# A nanobody against MotB: review of the interface

A tyrosine on a β-strand marked this site on Burkholderia MotB, a flagellar motor protein, offering both a ring to lean on and a hydroxyl for hydrogen bonds. Neighbouring strands, an exposed methionine and a charged helix made up most of the remaining surface.

Target sequence: MMATIGRTIAASVPGAYVQVVGYTDNVPAGAISRGNNQALSEARAREVARIFAAAGVPMQNISATGQGDADPLADNGTAPGRSRNRRVEVTVSN

Starting nanobody: QVKLEESGGGSVQTGGSLRLTCAASGRTSSIYNMGWFRQAPGKEREFVSGINRAEDLIGYADSVKGRFTISRDNAKNTVDLQMNSLKPEDTAIYYCAAPGPPNRAMREDRIDYWGQGTQVTVSS

Computed backbone of the complex, before any changes:
């Protein structure tokens, strides 16, 4: 899915700035440290950025960052809510 | 905060090779992407190549693909640009560049740290 999105961006919006932001739920990844969730969110964003670059989005136009458990979309107190919070958000702008 | 210093510039004949090195010092933990821009006389500064910290995202300008290779040594905090098959059109001042956090794009308007530049001259 992300590769198809990357190809569409490259073909349809040349020169676009592409911002990739990774997120986690509020459950610590490993030890009791928010640092682990920050690292996990960074890795998610980086993986999507690599897919976009391979699909033809110029690397110089991609920003990939992690925000850890910030900005939950849904209730972290439930498994369905945590699943929605474990995500990558992509913004394309000119 | 972060200093970028270039070395390795100089003069070569068409078809020659040069290797540029950029050394980063200071708060290098805040640097994720690093790379190179260049500016020829009378032209705008343009992206040449970039590489992320994990070394799994690499970009090249179309004009240098297949001739230039970027590499990174995180233990030394350096980025190298190997320039092969040089042409007179490659004549420019080459700048090491890095965006600061949180913006990691290698677009000129997003660069926070610039080196002083090193001259590369390719003669016919």

All structures and binding effects here were computed, and experiments would be needed to confirm them. Numbering runs sequentially along each chain, without an antibody scheme. Each candidate added mutations to the parent sequence, the best nanobody up to that point.

At the start, the binder's CDR3 met target Y17 through N103, A105, R107 and R110, while R104 and M106 hydrogen-bonded to the target's Q60–A64 stretch. CDR2 lay against target R46, R50 and M59, and framework F47 against target Q60.

## CDR2 and the helical face

When G50V+L57Q was applied, predicted contact with the target weakened sharply. Binder L57 had rested on target M59, which G50 only grazed, and the candidate could not be placed reliably. A polar amide may have suited the methionine poorly, or valine may have crowded it.

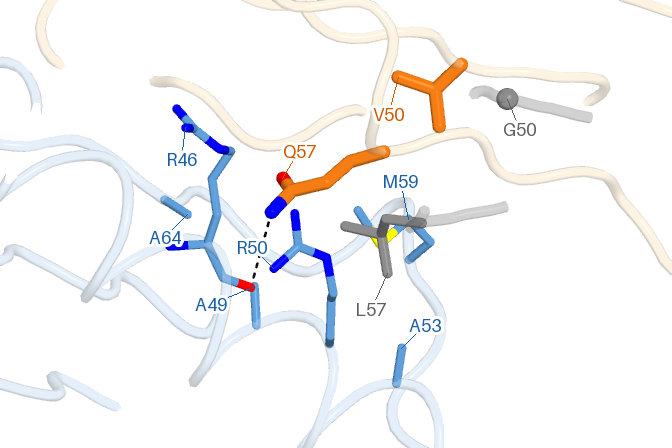
G50V+L57Q is shown near target R46, A49, R50 and M59, with old side chains gray, new ones orange and target residues blue. Dashes in these pictures mark polar contacts in a single prediction; a bond that most other predictions lack is treated as absent in the text.

Predicted binding with I51V+D56E worsened greatly. Binder D56 had formed a salt bridge with target R50, while I51 hardly reached target M59. Glutamate kept the charge but lengthened the side chain, and valine removed a little bulk. With no dependable pose, the cause stayed unresolved.

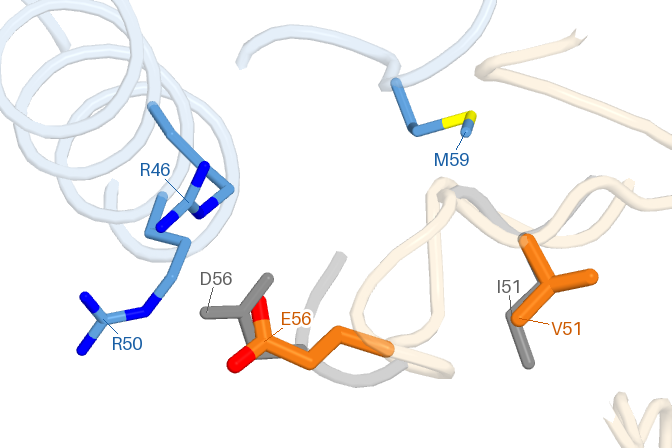
I51V+D56E is laid onto the parent's pose beside target R46, R50 and M59.

## CDR3 along the strands

Introducing P102M+M106N was predicted to lower binding severely, and left the pose uncertain. Binder M106 had lain against target M59 and Q60 and shared a backbone hydrogen bond with the latter, while P102 only skimmed target S63 and T65. Losing either methionine's nonpolar surface or proline's rigidity could have unsettled the loop.

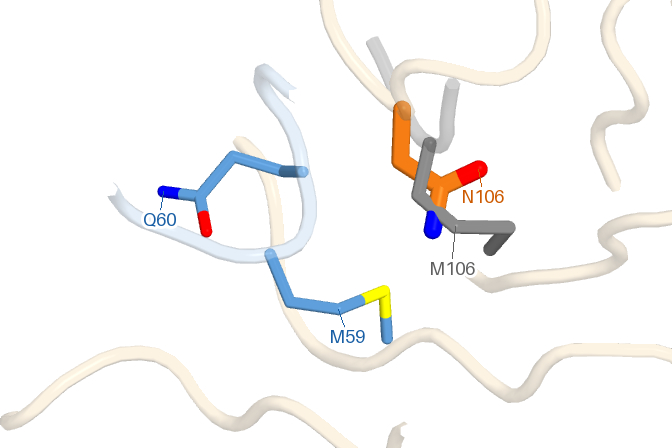
M106N is shown beside target M59 and Q60.

When P102S+R107H was applied, modelled binding strengthened greatly, and this candidate became the parent sequence. Binder H107 stayed against target Y17 and hydrogen-bonded to target N61, where arginine had simply packed. S102 remained as peripheral as the proline, and some packing on target M59 and Y17 disappeared elsewhere. The new bond or a more relaxed loop may have helped, but the contacts did not fully explain so large a gain.

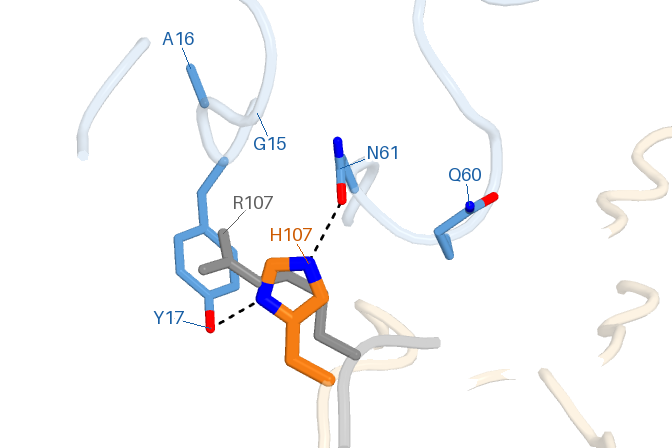
R107H is shown among target G15, Y17, Q60 and N61.

Computed binding with A105F+H107R improved. Binder A105 had reached only target Y17, whereas F105 spread across target Y17, V18, Q19, N61, I62 and S63. The restored R107 kept histidine's contacts and added a hydrogen bond to the target G15 backbone. Covering both strands with a flat ring plausibly helped, though neither mutation was tested alone. The new parent sequence differed from the start by P102S+A105F.

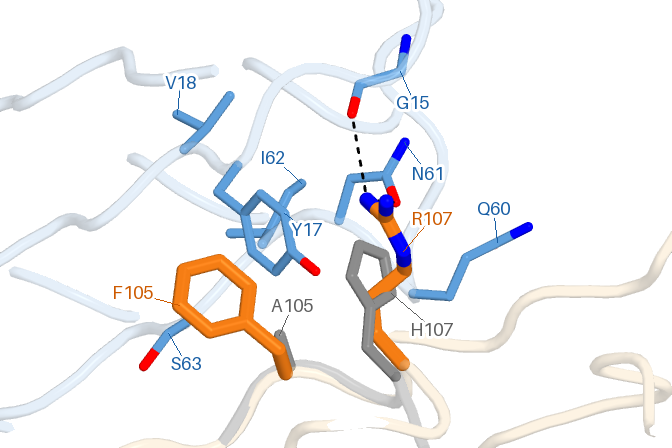
A105F+H107R is shown with target G15, Y17, V18, N61, I62 and S63.

## Around the target's methionine and arginines

Introducing A54Q+G59M lowered predicted binding, so the parent sequence stood. Binder Q54 met target R46 as alanine had. The binder's new methionine pressed against target M59 and Q60, where glycine had made little contact, but binder M106 lost target M59. The added bulk may have displaced more useful packing.

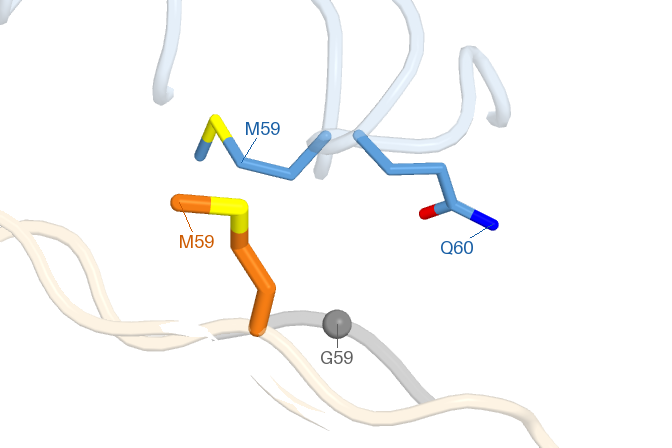
The binder's G59M is shown against target M59 and Q60.

With N33D+D56N applied, binding was expected to weaken markedly. In the parent, binder D56 formed salt bridges with target R46 and R50, while neutral N56 merely rested against the latter. Binder position 33 stayed marginal. Lost charge pairing was the likeliest explanation, although N33D could have contributed.

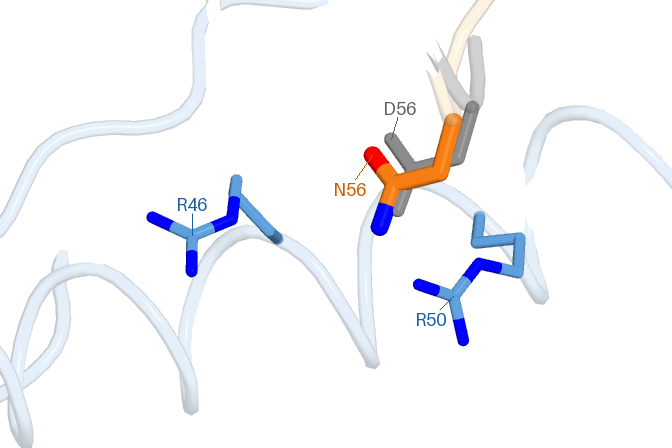
D56N is shown facing target R46 and R50.

## The strand surface and its rim

Modelled binding with N52D+F105S worsened greatly. Binder S105 still touched target Y17, N61 and S63 but gave up V18, Q19 and I62. D52, like the asparagine, only brushed target R46 and M59, and binder D56 lost its salt bridge to that arginine. A small polar side chain probably covered the strands too sparsely.

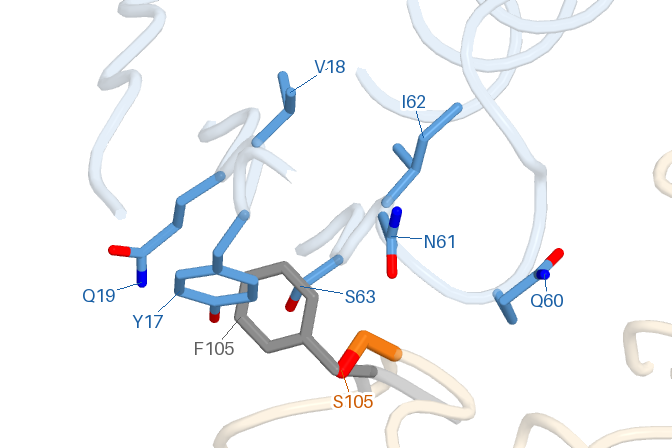
F105S is shown over target Y17, V18, Q19, N61, I62 and S63.

Introducing N33G+N103S was predicted to reduce binding steeply. Binder N33 had faintly touched target M59 and I62, and N103 target S63, while neither replacement kept a lasting contact. Such small losses did not explain the result, which may have reflected altered loop shape.

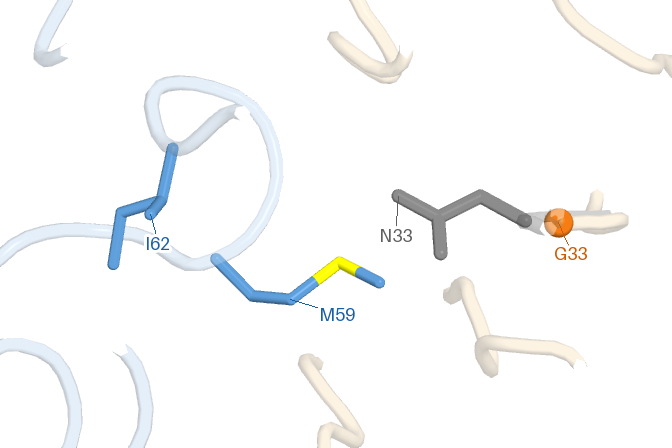
N33G is shown near target M59 and I62.

When F105W+R107S was applied, computed binding weakened sharply. Binder W105 retained phenylalanine's partners and added hydrogen bonds to the backbones of target V18 and N61. S107 touched and hydrogen-bonded to target Y17 but lost arginine's bonds to target G15 and N61, and binder M106 left target M59. Those losses may have outweighed anything the larger ring offered.

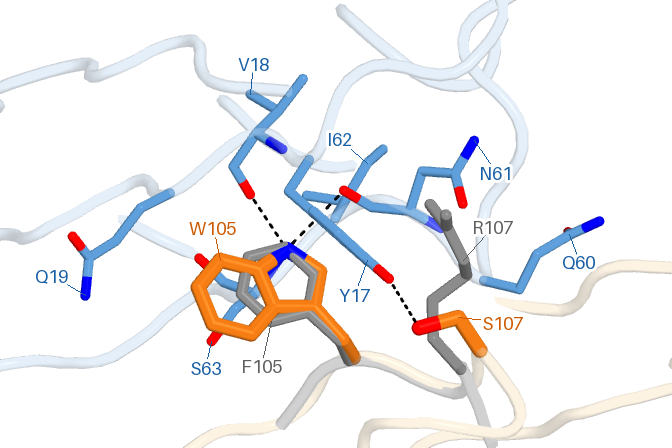
F105W+R107S is shown with target Y17, V18, Q19 and N61.

Predicted binding with G50E+R104E deteriorated severely, and no trustworthy pose emerged. Binder R104 had formed a salt bridge with target E42 and hydrogen bonds with target S63 and A64. Reversing its charge probably created repulsion, while G50E put an acid where glycine had sat near the nonpolar target M59.

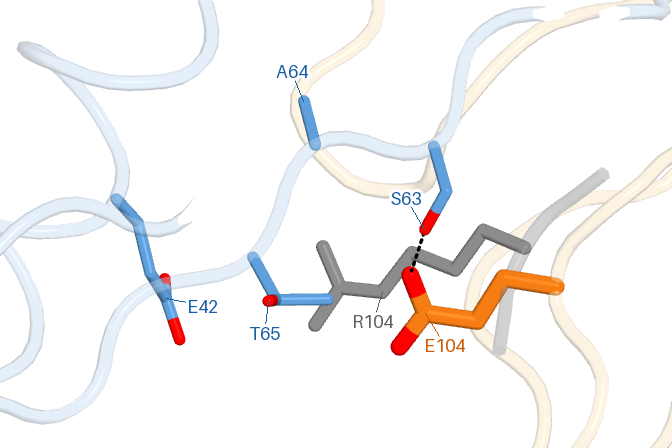
R104E is shown beside target E42, S63, A64 and T65.

## The edge beside target Y17

Introducing S102T+D109F greatly lowered modelled binding and moved the nanobody. Binder D109 had hydrogen-bonded to target Y17, whereas F109 settled against target I5, T8, I9 and V92. Binder position 102, formerly peripheral, now met target T91 and the V92 backbone. The new ring may have favored a different hydrophobic patch at the original site's expense.

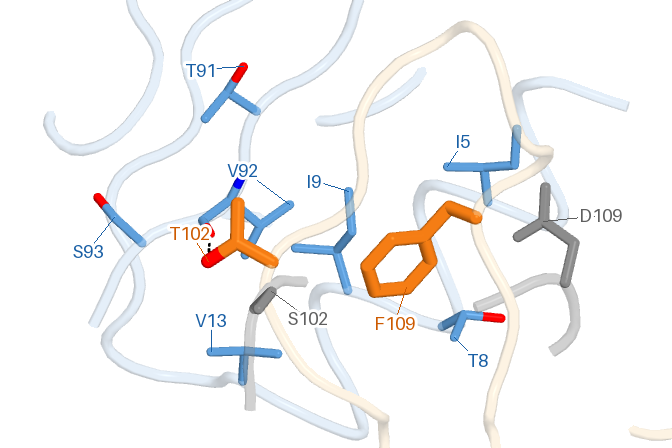
S102T+D109F is shown near target I5, T8, I9, T91 and V92, with the old binder laid onto the new pose.

When F105M+R110K was applied, predicted contact with the target weakened. Binder M105 kept the ring's partners except target Q19, but K110 did not maintain arginine's contact with target Y17. Hydrogen bonds to target G15 and Y17 also vanished. These side chains may have fitted less snugly without the flat phenyl and guanidinium groups.

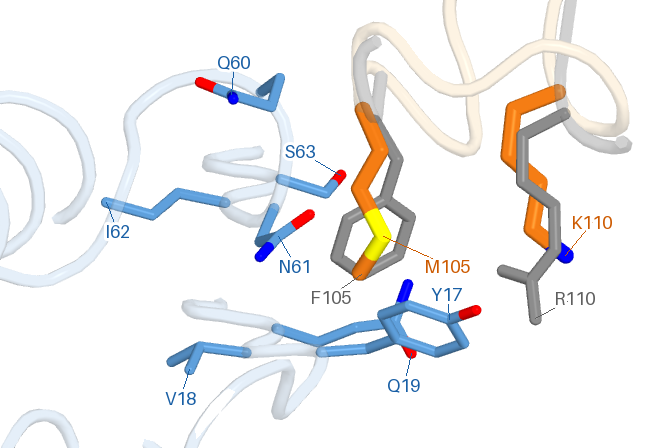
F105M+R110K is shown with target Y17, V18, Q19 and N61.

Computed binding with F105T+R110Y fell steeply. Of phenylalanine's partners, binder T105 retained only target N61. Y110 scarcely reached target Y17, and binder D109 lost its hydrogen bond there. Threonine seemed too small to span the strands, and tyrosine did not reproduce arginine's packing.

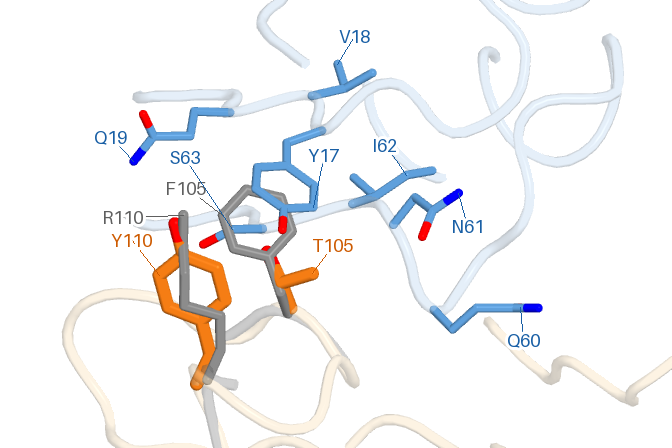
F105T+R110Y is shown with target Y17, Q19, N61 and S63.

## Packing at target M59 and Q60

Introducing N103Y+M106Y was expected to lower binding. Binder Y103 gained contact with target Q19, where asparagine had only grazed target S63. Y106 kept the backbone bond to target Q60 but lost target M59, and hydrogen bonds from binder R107 and D109 disappeared. Accommodating the rings may have pulled the loop out of alignment.

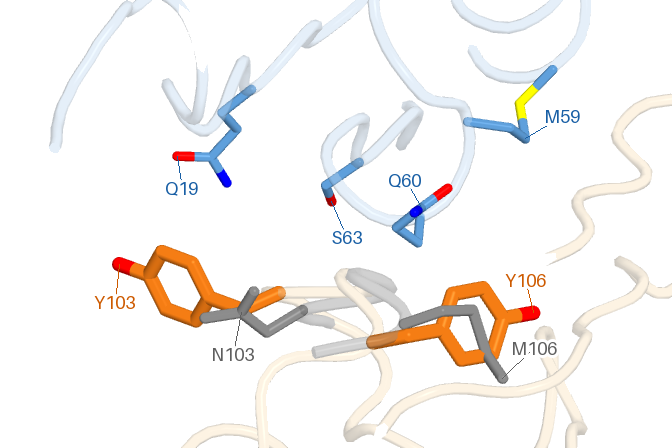
N103Y+M106Y is shown with target Q19, M59, Q60 and S63.

With G50M+G59M applied, modelled binding weakened greatly. Both binder glycines had been marginal, and both methionines pressed on target M59 and Q60, the one at position 59 also reaching target P58. However, binder M106 lost target M59 and binder F105 lost target Q19, again suggesting that bulk here competed with CDR3.

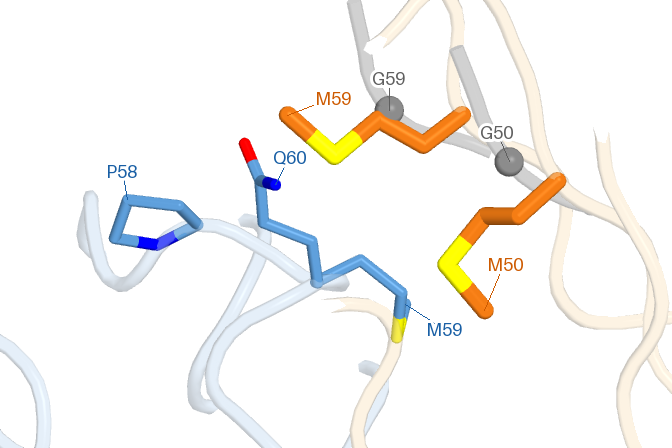
The binder's G50M+G59M is shown against target P58, M59 and Q60.

## The polar contacts of CDR3

Predicted binding with R104L+F105P worsened drastically, with no reliable placement. Leucine could not replace binder R104's salt bridge to target E42. Proline lacked phenylalanine's reach across the strands and may also have distorted the backbone.

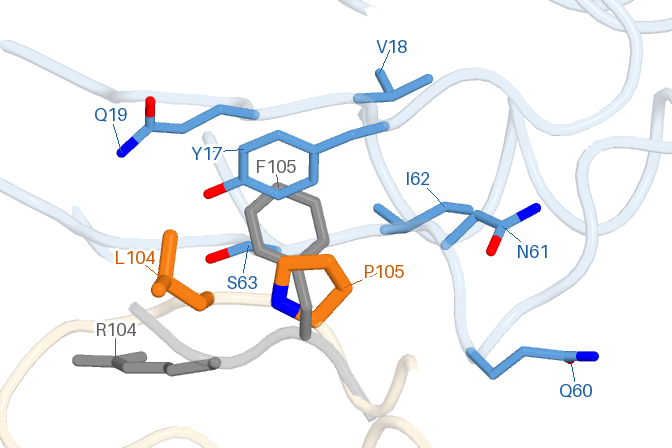
R104L+F105P is shown near target Y17, V18, Q19, N61 and S63.

Introducing G50E+D109V sharply lowered computed binding and left the pose unresolved. Valine could not supply binder D109's side-chain hydrogen bond to target Y17. Since G50E, near target M59, had accompanied a similar result earlier, either mutation could have been responsible.

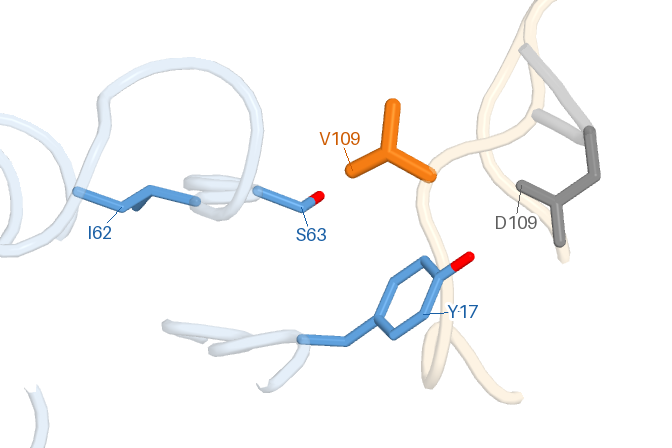
D109V is laid onto the parent's pose near target Y17, I62 and S63.

When R107G+R110L was applied, predicted binding weakened severely, and no convincing pose was found. Both binder arginines had leaned on target Y17, and R107 had hydrogen-bonded to target G15 and N61. Glycine and leucine probably lacked the reach and polar groups to replace them.

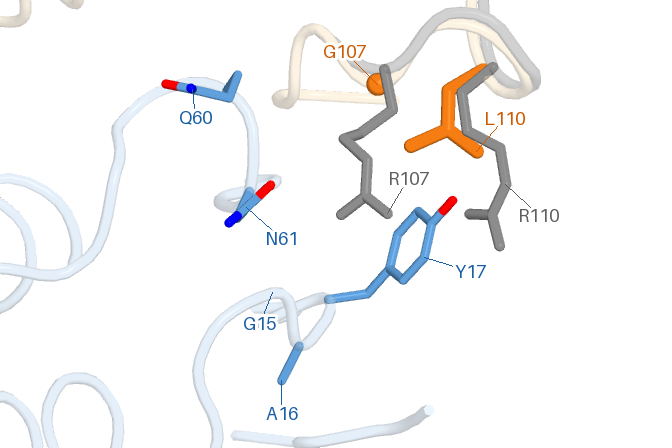
R107G+R110L is laid onto the parent's pose beside target G15, Y17 and N61.

## The whole interface

The best design overall carried P102S+A105F. It was predicted to bind far better than the start, with a confidently modelled interface.

Final sequence: QVKLEESGGGSVQTGGSLRLTCAASGRTSSIYNMGWFRQAPGKEREFVSGINRAEDLIGYADSVKGRFTISRDNAKNTVDLQMNSLKPEDTAIYYCAAPGPSNRFMREDRIDYWGQGTQVTVSS

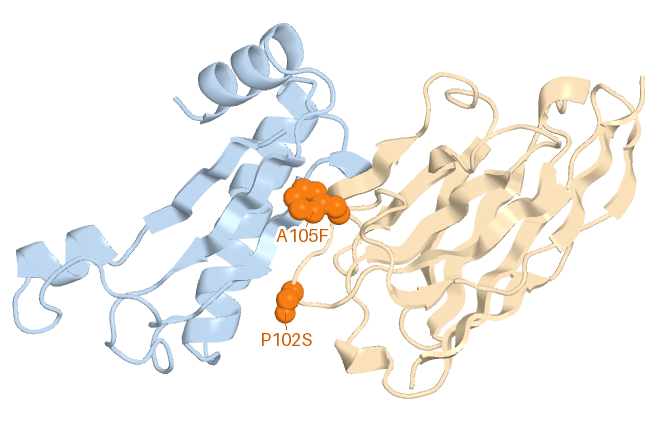
The final complex is shown with the target pale blue, the binder pale orange and the side chains of P102S+A105F as orange spheres.

The predictions favored an interface carried by CDR3, with R104 pairing with target E42, a phenyl ring at 105 spanning the strands, and methionine at 106 against target M59 and Q60. Around target Y17, they favored arginines at binder positions 107 and 110 and a hydrogen-bonding aspartate at 109. Serine at 102 accompanied the gains despite little contact. In CDR2, aspartate at 56 suited target R46 and R50, and nonpolar L57 suited target A49 and M59.

Because mutations came in pairs, these individual preferences remained inferences. The predictions argued against replacing the binder glycines at 50 and 59, removing the charges at 56, 104 and 109, placing small polar residues or proline at 105, and adding contacts at the cost of those CDR3 already made.